Substitutions in a minibinder against a DUF3467 domain-containing protein

The starting design was a 78-residue minibinder, modelled with a strand and a helix lying against its target, a DUF3467 domain-containing protein from the Terrabacteria group.

Target sequence: MSNPEKSRQIQIEAPKDLKPIYSNFAIIHHNYNELVIDFAHVMPNMPHAQVQTRIVLTPYHAKLLLQALTHNLQNYEKRFGEIKMQGTGLPKRPPMGFDPHQVH

Starting binder sequence: SIVEEFRRELEEAKRQFREGGDPKEILREAEKLFRKYSTSDENITAVFFLGDPERYTPEERIEVYEQALELILNFLEQ

Predicted structure:
């Protein structure tokens, strides 16, 4: 059975030793019951790349995640300017008004 | 099948990657191949976000595209 005093509230805390994973590649795939996201980091001078982490969602939860990500990116763009959807080799400079020391 | 076609094209591309030639032209072909197969199966979408395009030389970018293509192919072969 569930924890009676805490069953109505979900608290999420990151562990102190949680290490971020840098990723530059993802494969998203699904079947009727699941949507799965595999993240990888591909880099030169490595003989092969491996999936670093696999996230499994129900299709319903994946849709909620998309909505949350969309909302967060809209807020990001309000503060920092539009994200340009270009290929490699950007022809233009970053938006003006930044303190370069904040870009770290 | 699309997996057999992908395997054949990737093997041909890997020969071109190793034989050399103009790295920028080879990179253009690798990018084209990635665009073709990253969404070729309707149940799959692969996303490659290489970040800063000037971080890597053309030769290094070719290597990472090869790795990305291998990951897609390995997944499709399951």
């Amino acid at each position: 059975m569930s924890n009676p005093e805490k069953s109505r509230q979900i608290q999420i805390e990151a562990p102190k030793d949680l290490k971020p994973i840098y990723s530059n590649f993802a494969i998203i795939h699904h079947n009727y019951n699941e949507l799965v996201i595999d993240f990888a980091h591909v880099m030169p001078n490595m003989p092969h790349a491996q999936v670093q982490t696999r996230i499994v969602l129900t299709p319903y939860h994946a849709k909620l995640l998309l909505q949350a990500l969309t909302h967060n990116l809209q807020n990001y763009e309000k503060r920092f300017g539009e994200i340009k959807m270009q290929g490699t080799g950007l022809p233009k400079r970053p938006p003006m008004g930044f303190d370069p020391h904040q870009v770290h | 099948s699309i997996v057999e076609e992908f395997r054949r094209e990737l093997e041909e591309a890997k020969r071109q990657f190793r034989e050399g030639g103009d790295p920028k032209e080879i990179l253009r072909e690798a990018e084209k191949l990635f665009r073709k197969y990253s969404t070729s199966d309707e149940n799959i979408t692969a996303v490659f976000f290489l970040g800063d395009p000037e971080r890597y030389t053309p030769e290094e970018r070719i290597e990472v595209y090869e790795q990305a293509l291998e990951l897609i192919l390995n997944f499709l072969e399951q």

Structures and effects on binding were all evaluated by computation, and none was measured.

Binder residues 43 to 49 ran alongside a target strand, making backbone hydrogen bonds with its Asn24, Ala26, Ile28 and His30. The binder's third helix covered target Phe25 and the target loop from Val42 to Ala49. Each step below introduced substitutions into the best binder so far, called the reference, and was judged against it.

1. Asparagine 43 was changed to tyrosine, glutamate 63 to isoleucine and glutamine 67 to methionine. Asn43 had hydrogen-bonded to target His30, Glu63 to the backbone of target Asn45, and Gln67 to that of target Met43 and Met46. The set was predicted to be tolerated, without gain, and the reference stood. The binder shifted, keeping its backbone bond to His30 but losing the other bonds from these positions. Met67 lay against target Val42, Met46, His48 and Ala49, so nonpolar contact may have offset the loss.

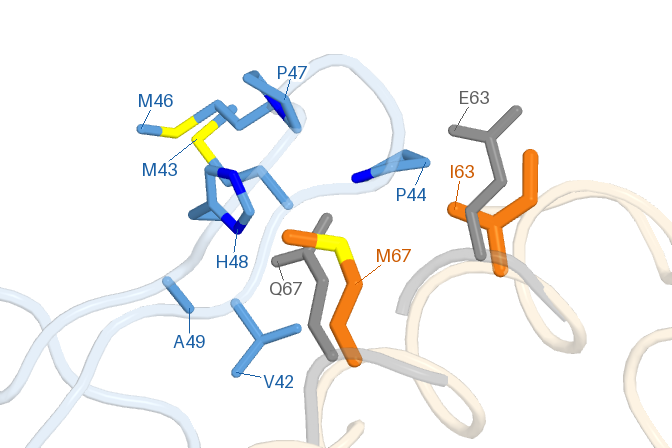
Glutamine 67 to methionine and glutamate 63 to isoleucine, with old side chains gray, new ones orange and target residues, including Val42, Pro44 and Met46, blue. Dashes in these pictures mark polar contacts in a single prediction; a bond that most other predictions lack is treated as absent in the text.

2. Valine 47 became serine and phenylalanine 48 became asparagine. Val47 had paired with the backbone of target Ala26, while Phe48 rested on target Asn24, Phe25 and Val42. Predicted binding was about the same, and neither was kept. Asn48 only grazed target Leu90, and binder Phe49 lost its backbone bond to target Asn24, but Ser47 added a hydrogen bond to Ala26 that perhaps compensated.

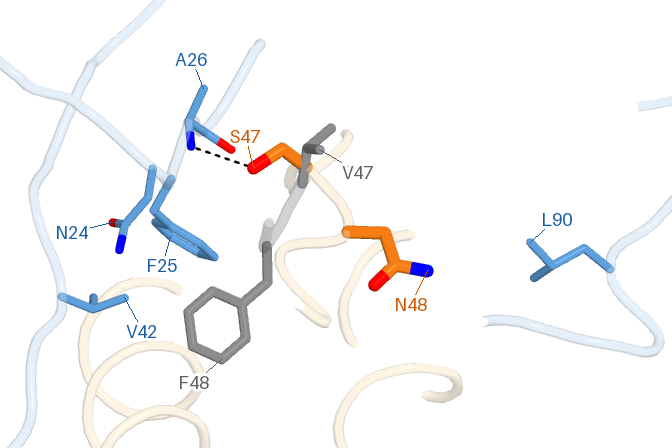
Valine 47 to serine and phenylalanine 48 to asparagine, near target Asn24, Phe25, Ala26 and Val42.

3. In the second helix, glutamate 31, which just reached target Thr88, was changed to histidine. The substitution was predicted to be neutral and was not retained. The ring settled against Thr88, but this peripheral contact apparently contributed little.

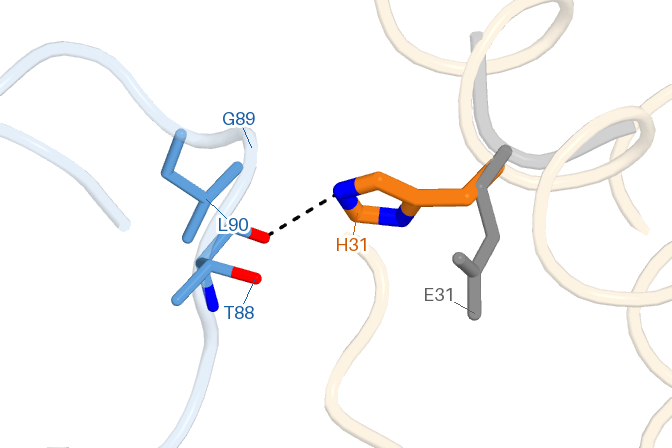
Glutamate 31 to histidine, beside target Thr88, Gly89 and Leu90.

4. Phenylalanine 75, lying on target Ile27 and His29 near the end of the third helix, became tryptophan. The design was predicted to bind neither better nor worse, leaving the reference in place. Trp75 kept both contacts and hydrogen-bonded to His29, while the binder's position shifted. Accommodating the larger ring may have cancelled the value of that bond.

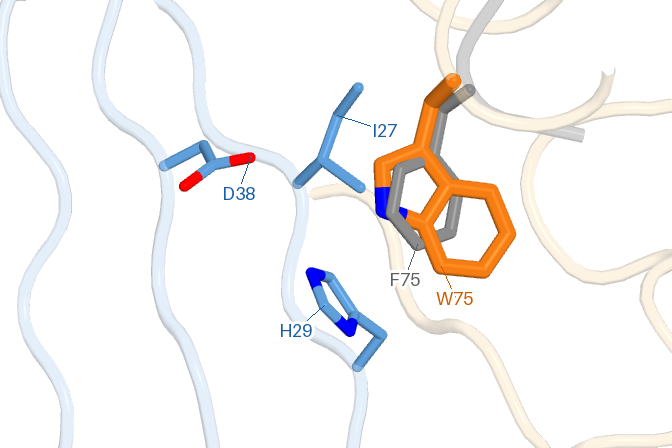
Phenylalanine 75 to tryptophan, with target Ile27, His29 and Asp38.

5. Phenylalanine 49, in the binder strand, was changed to aspartate. It had contacted target Ser23 through Ala26 and made a backbone hydrogen bond with Asn24. This design was predicted to bind far better and became the reference. Asp49 kept the backbone bond but gave up the packing, and binder Gln67 exchanged a bond to the backbone of target Met43 for one to target Ala49. The contacts do not readily explain so large a gain; possibly a small polar side chain suited this end of the strand better than a bulky ring.

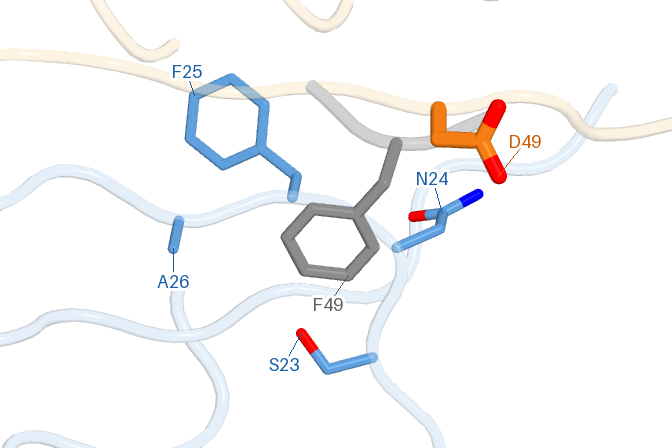
Phenylalanine 49 to aspartate, alongside target Ser23 through Ala26.

6. Asparagine 43, a loop residue bonded through its backbone to target His30, became aspartate. The change was predicted to be tolerated but offered no advantage and was set aside. The bond survived, as might be expected of one that uses no side-chain atoms.

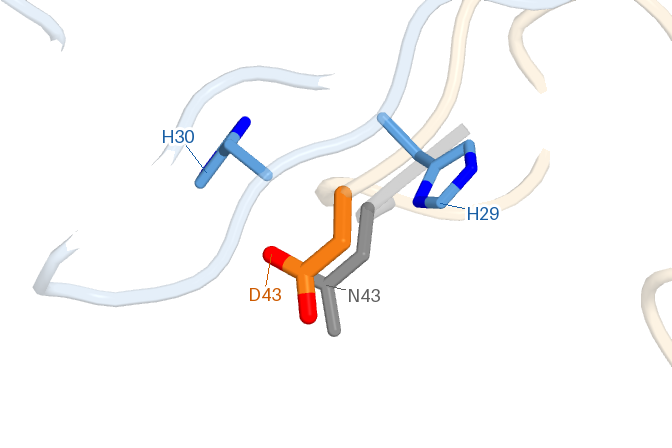
Asparagine 43 to aspartate, near target His29 and His30.

7. The same His30 partner, asparagine 43, was next changed to tyrosine alone. Predicted binding hardly moved, so the reference remained. Tyr43 lost the backbone bond and only brushed target Ile28, His29 and His30, suggesting that little depended on this end of the pairing.

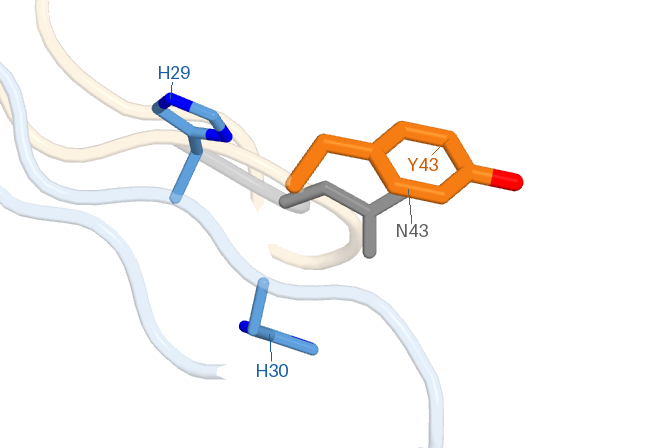
Asparagine 43 to tyrosine, near target His29 and His30.

8. Glutamate 42 was changed to aspartate and alanine 46 to leucine. Both had made only faint contact, Glu42 with target His30 and Ala46 with target Phe25, Ala26 and Ile27. The pair was predicted to be damaging and was dropped. Leu46 pressed against Ile27, but binder Phe48 lost its packing with target Asn24, as did binder Glu63 with target Pro44. Added bulk in the strand may have disturbed the fit, although the substitutions were not separated.

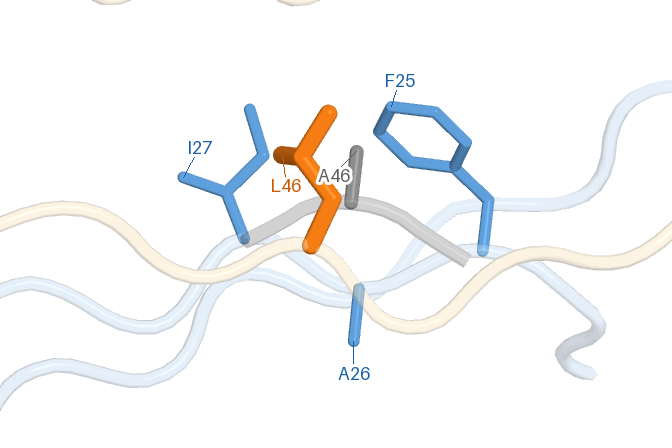
Alanine 46 to leucine, facing target Phe25, Ala26 and Ile27.

9. Phenylalanine 48 became proline and aspartate 49 became tryptophan. The former had covered target Asn24, Phe25 and Val42, and the latter had paired with the Asn24 backbone. The variant was predicted to bind far worse and was discarded. Pro48 met target Leu90 instead, while Trp49 spread over target Ser23 through Ala26 and Phe39, bonding to the Ser23 backbone but losing the Asn24 pairing. Proline fits strands poorly and tryptophan restored bulk at position 49, so either could have been responsible.

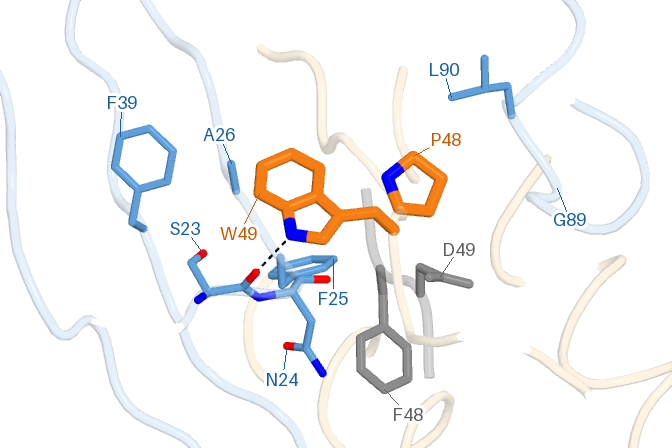
Aspartate 49 to tryptophan and phenylalanine 48 to proline, with target Ser23 through Ala26, Phe39 and Leu90.

10. Phenylalanine 48 was changed to leucine, and valine 64, in the third helix, to methionine. Phe48 had touched target Asn24, Phe25 and Val42, and Val64 target Val42, Met43 and Pro44. Together they were predicted to be advantageous, and both entered the reference. Each new residue kept the same partners, while binder Phe34 and Ala46 regained target Phe25 and binder Thr39 reached target Pro91. Flexible aliphatic side chains may have shared the space around Val42 more comfortably, though neither could be credited alone.

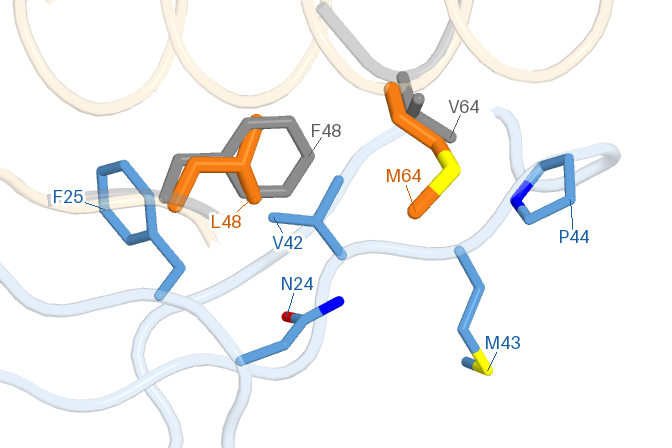
Valine 64 to methionine and phenylalanine 48 to leucine, around target Phe25, Val42, Met43 and Pro44.

11. Alanine 68 became leucine and leucine 71 became serine. Both had sat on target Phe25, with Leu71 also reaching target Ala49 and Gln50. A large loss of binding was predicted, and the reference was unchanged. Leu68 extended to target Val42, whereas Ser71 scarcely met Phe25 or Ala49, and binder Phe34 left Phe25. Crowding at position 68, lost nonpolar cover at 71, or both were plausible causes.

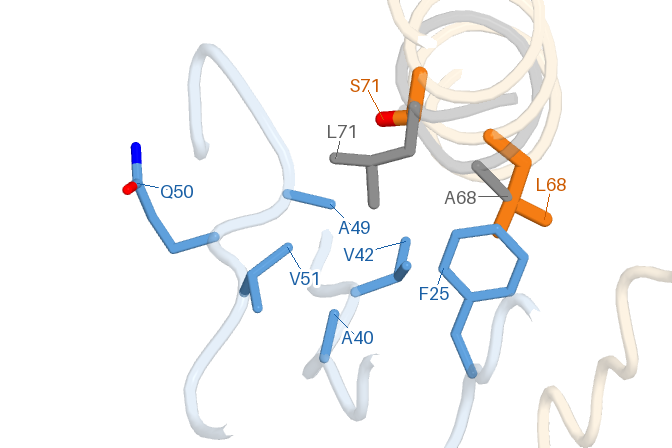
Leucine 71 to serine and alanine 68 to leucine, over target Phe25, Val42, Ala49 and Gln50.

12. This step changed leucine 48 to asparagine, glutamate 60 to leucine and glutamate 70 to aspartate. Leu48 had lain against target Asn24, Phe25 and Val42, Glu60 against target Pro44, and Glu70 marginally against target His48. The combination was predicted to be severely damaging and was not adopted. The binder could not be placed reliably, so no new contacts could be read. Asparagine at 48 had been tolerated in the different setting of step 2, which cautions against blaming it alone.

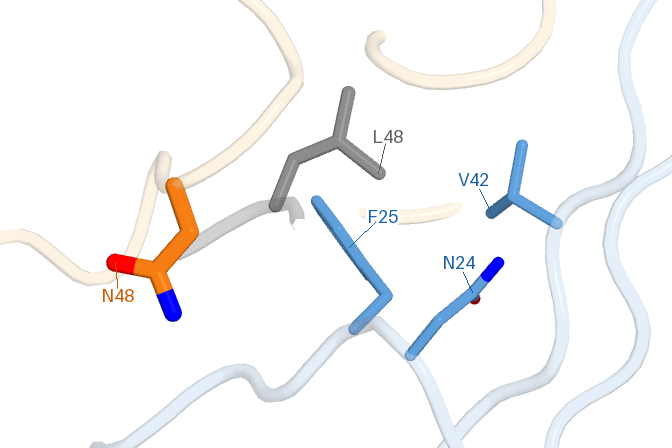
Leucine 48 to asparagine, with target Asn24, Phe25 and Val42.

13. Threonine 45 and glutamate 63 each became phenylalanine, and methionine 64 became leucine. Thr45 had paired with target Ile28, Glu63 had bonded to the backbone of target Asn45, and Met64 had covered target Val42 through Pro44. The design was predicted to bind worse and went no further. Phe45 kept the pairing and Leu64 the loop contacts, but Phe63 traded its hydrogen bond for packing against Pro44. Binder Leu48 also withdrew from target Asn24 and Val42. The new rings may have been poorly accommodated, but no single cause was isolated.

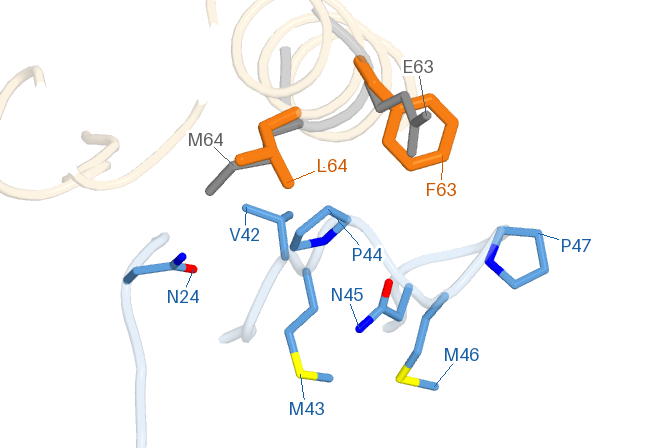
Methionine 64 to leucine and glutamate 63 to phenylalanine, along target Val42 through Pro47.

14. Glutamate 70, which skimmed target His48, was changed to phenylalanine. This was predicted to be tolerated, with no benefit, and Glu70 stayed. The ring found no lasting target contact, suggesting that the position lay outside the useful face of the helix.

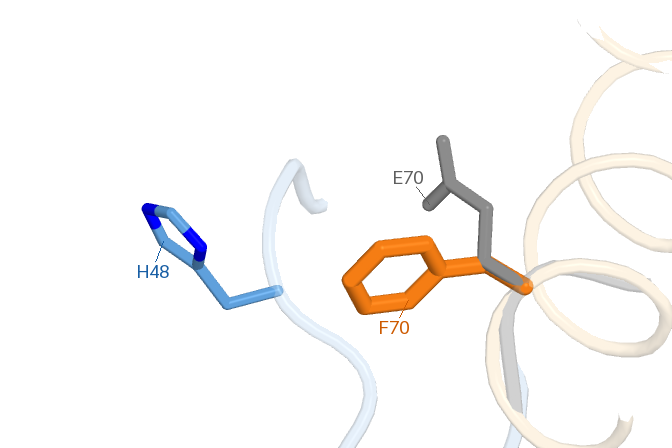
Glutamate 70 to phenylalanine, near target His48.

15. Methionine 64, on target Val42, Met43 and Pro44, was changed to leucine by itself. Binding was predicted to be essentially unaltered, and methionine was retained. Leu64 held the same partners, although binder Leu48 again lost target Asn24 and Val42. The damage in step 13 therefore probably involved one or both phenylalanines.

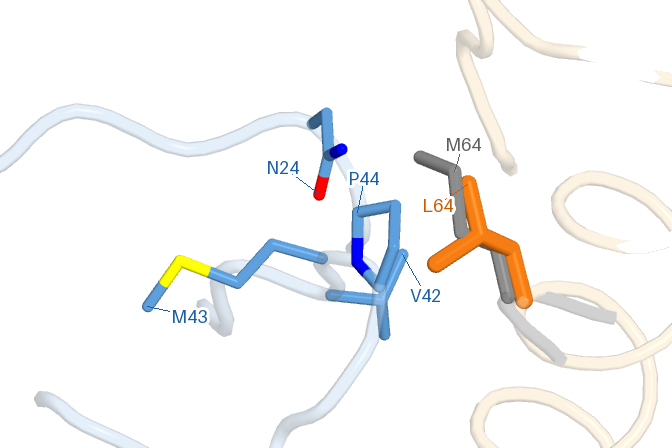
Methionine 64 to leucine, with target Asn24, Val42, Met43 and Pro44.

16. Isoleucine 44 became methionine, glutamate 63 glutamine and phenylalanine 75 histidine. Ile44 had lightly touched target Ile27 through His29, Glu63 had bonded to the backbone of target Asn45, and Phe75 had rested on His29. The design was predicted to bind better and replaced the reference. Met44 and His75 both engaged Ile27, His75 kept His29, and Gln63 preserved the hydrogen bond without a charge. Fuller coverage of Ile27 may explain the gain, which belonged to the set as a whole.

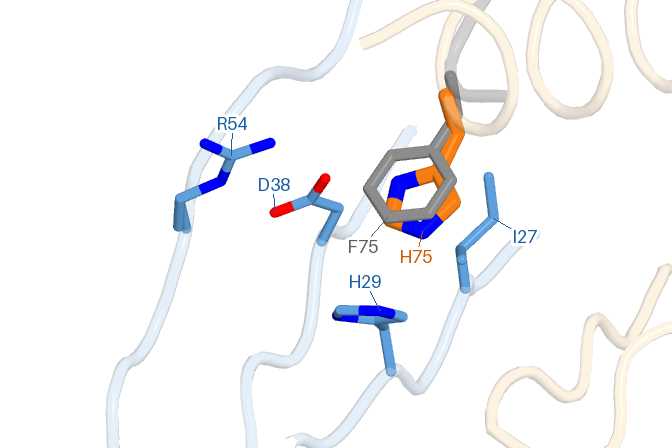
Phenylalanine 75 to histidine, with target Ile27, His29, Asp38 and Arg54.

17. Asparagine 43 was changed to aspartate in this new setting, where it had packed against target His30 and hydrogen-bonded to it beyond the backbone pairing. The substitution was predicted to be neutral and was not carried forward. Asp43 reproduced all these contacts, probably because it is so similar in shape.

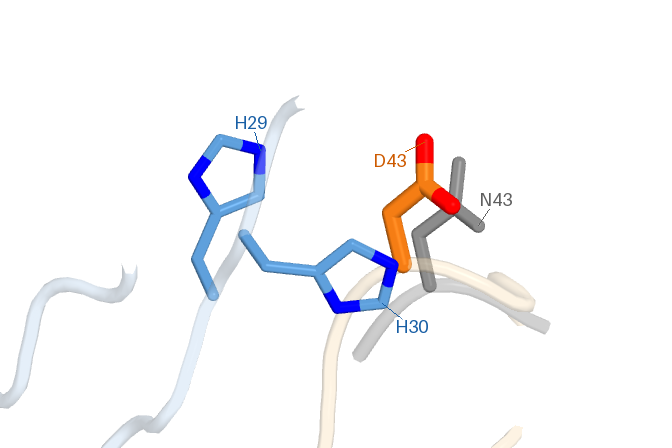
Asparagine 43 to aspartate, beside target His29 and His30.

18. Alanine 68 became isoleucine and isoleucine 72 became arginine. Ala68 had rested on target Phe25, and Ile72 had been at the fringe of target Phe25 and Ile27. The pair was predicted to be strongly damaging and was rejected. Ile68 additionally reached target Val42, Arg72 made no stable target contact, and binder Val47 lost its packing with target Ala26. As in step 11, a larger residue at 68 may have crowded the helix, although a charge beside this nonpolar patch could also have been costly.

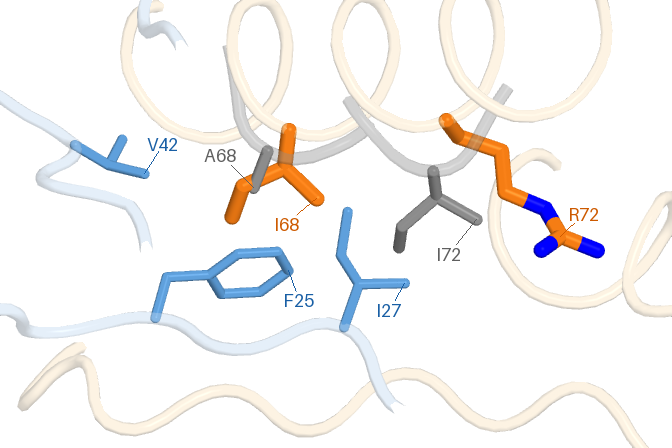
Alanine 68 to isoleucine and isoleucine 72 to arginine, near target Phe25, Ile27 and Val42.

The best design overall was the reference from step 16, which had a confidently modelled interface and was predicted to bind far better than the start. It carried Met44, Leu48, Asp49, Gln63, Met64 and His75.

Final binder sequence: SIVEEFRRELEEAKRQFREGGDPKEILREAEKLFRKYSTSDENMTAVLDLGDPERYTPEERIQMYEQALELILNHLEQ

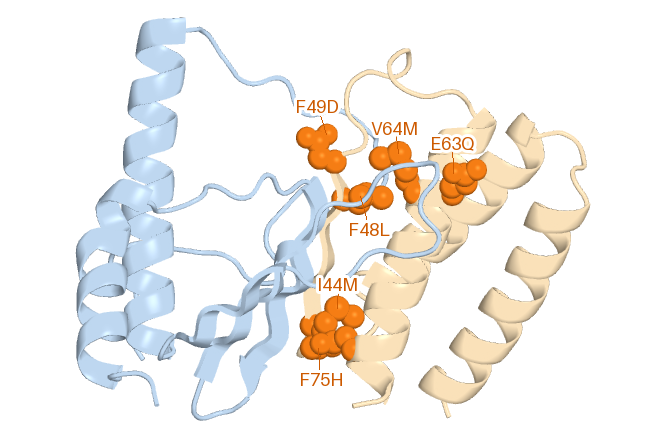
The whole final complex, with the target pale blue, the binder pale orange and side chains that differ from the start as orange spheres.

The predictions favored a binder strand whose positions 45, 47 and 49 paired with the backbone of target Ile28, Ala26 and Asn24. Aspartate in place of phenylalanine at 49 gave the only gain traced to a single substitution, despite reduced packing. Around target Phe25 and Val42 through Pro44, they favored nonpolar binder residues: leucine at 48 and 71, methionine or leucine at 64, and small alanines at 46 and 68. Binder glutamines 63 and 67 supplied hydrogen bonds to the target loop's backbone, while Met44 and His75, favored together with Gln63, covered target Ile27.

Binder positions 31 and 43 accepted the substitutions tried without predicted benefit, as did 70 when changed alone. The changes to avoid were all seen in combinations, so their individual costs remained uncertain. The predictions disfavored designs with added bulk at 46 or 68, serine at 71 or arginine at 72, phenylalanines at 45 and 63, proline at 48 beside tryptophan at 49, or asparagine at 48 together with leucine at 60 and aspartate at 70.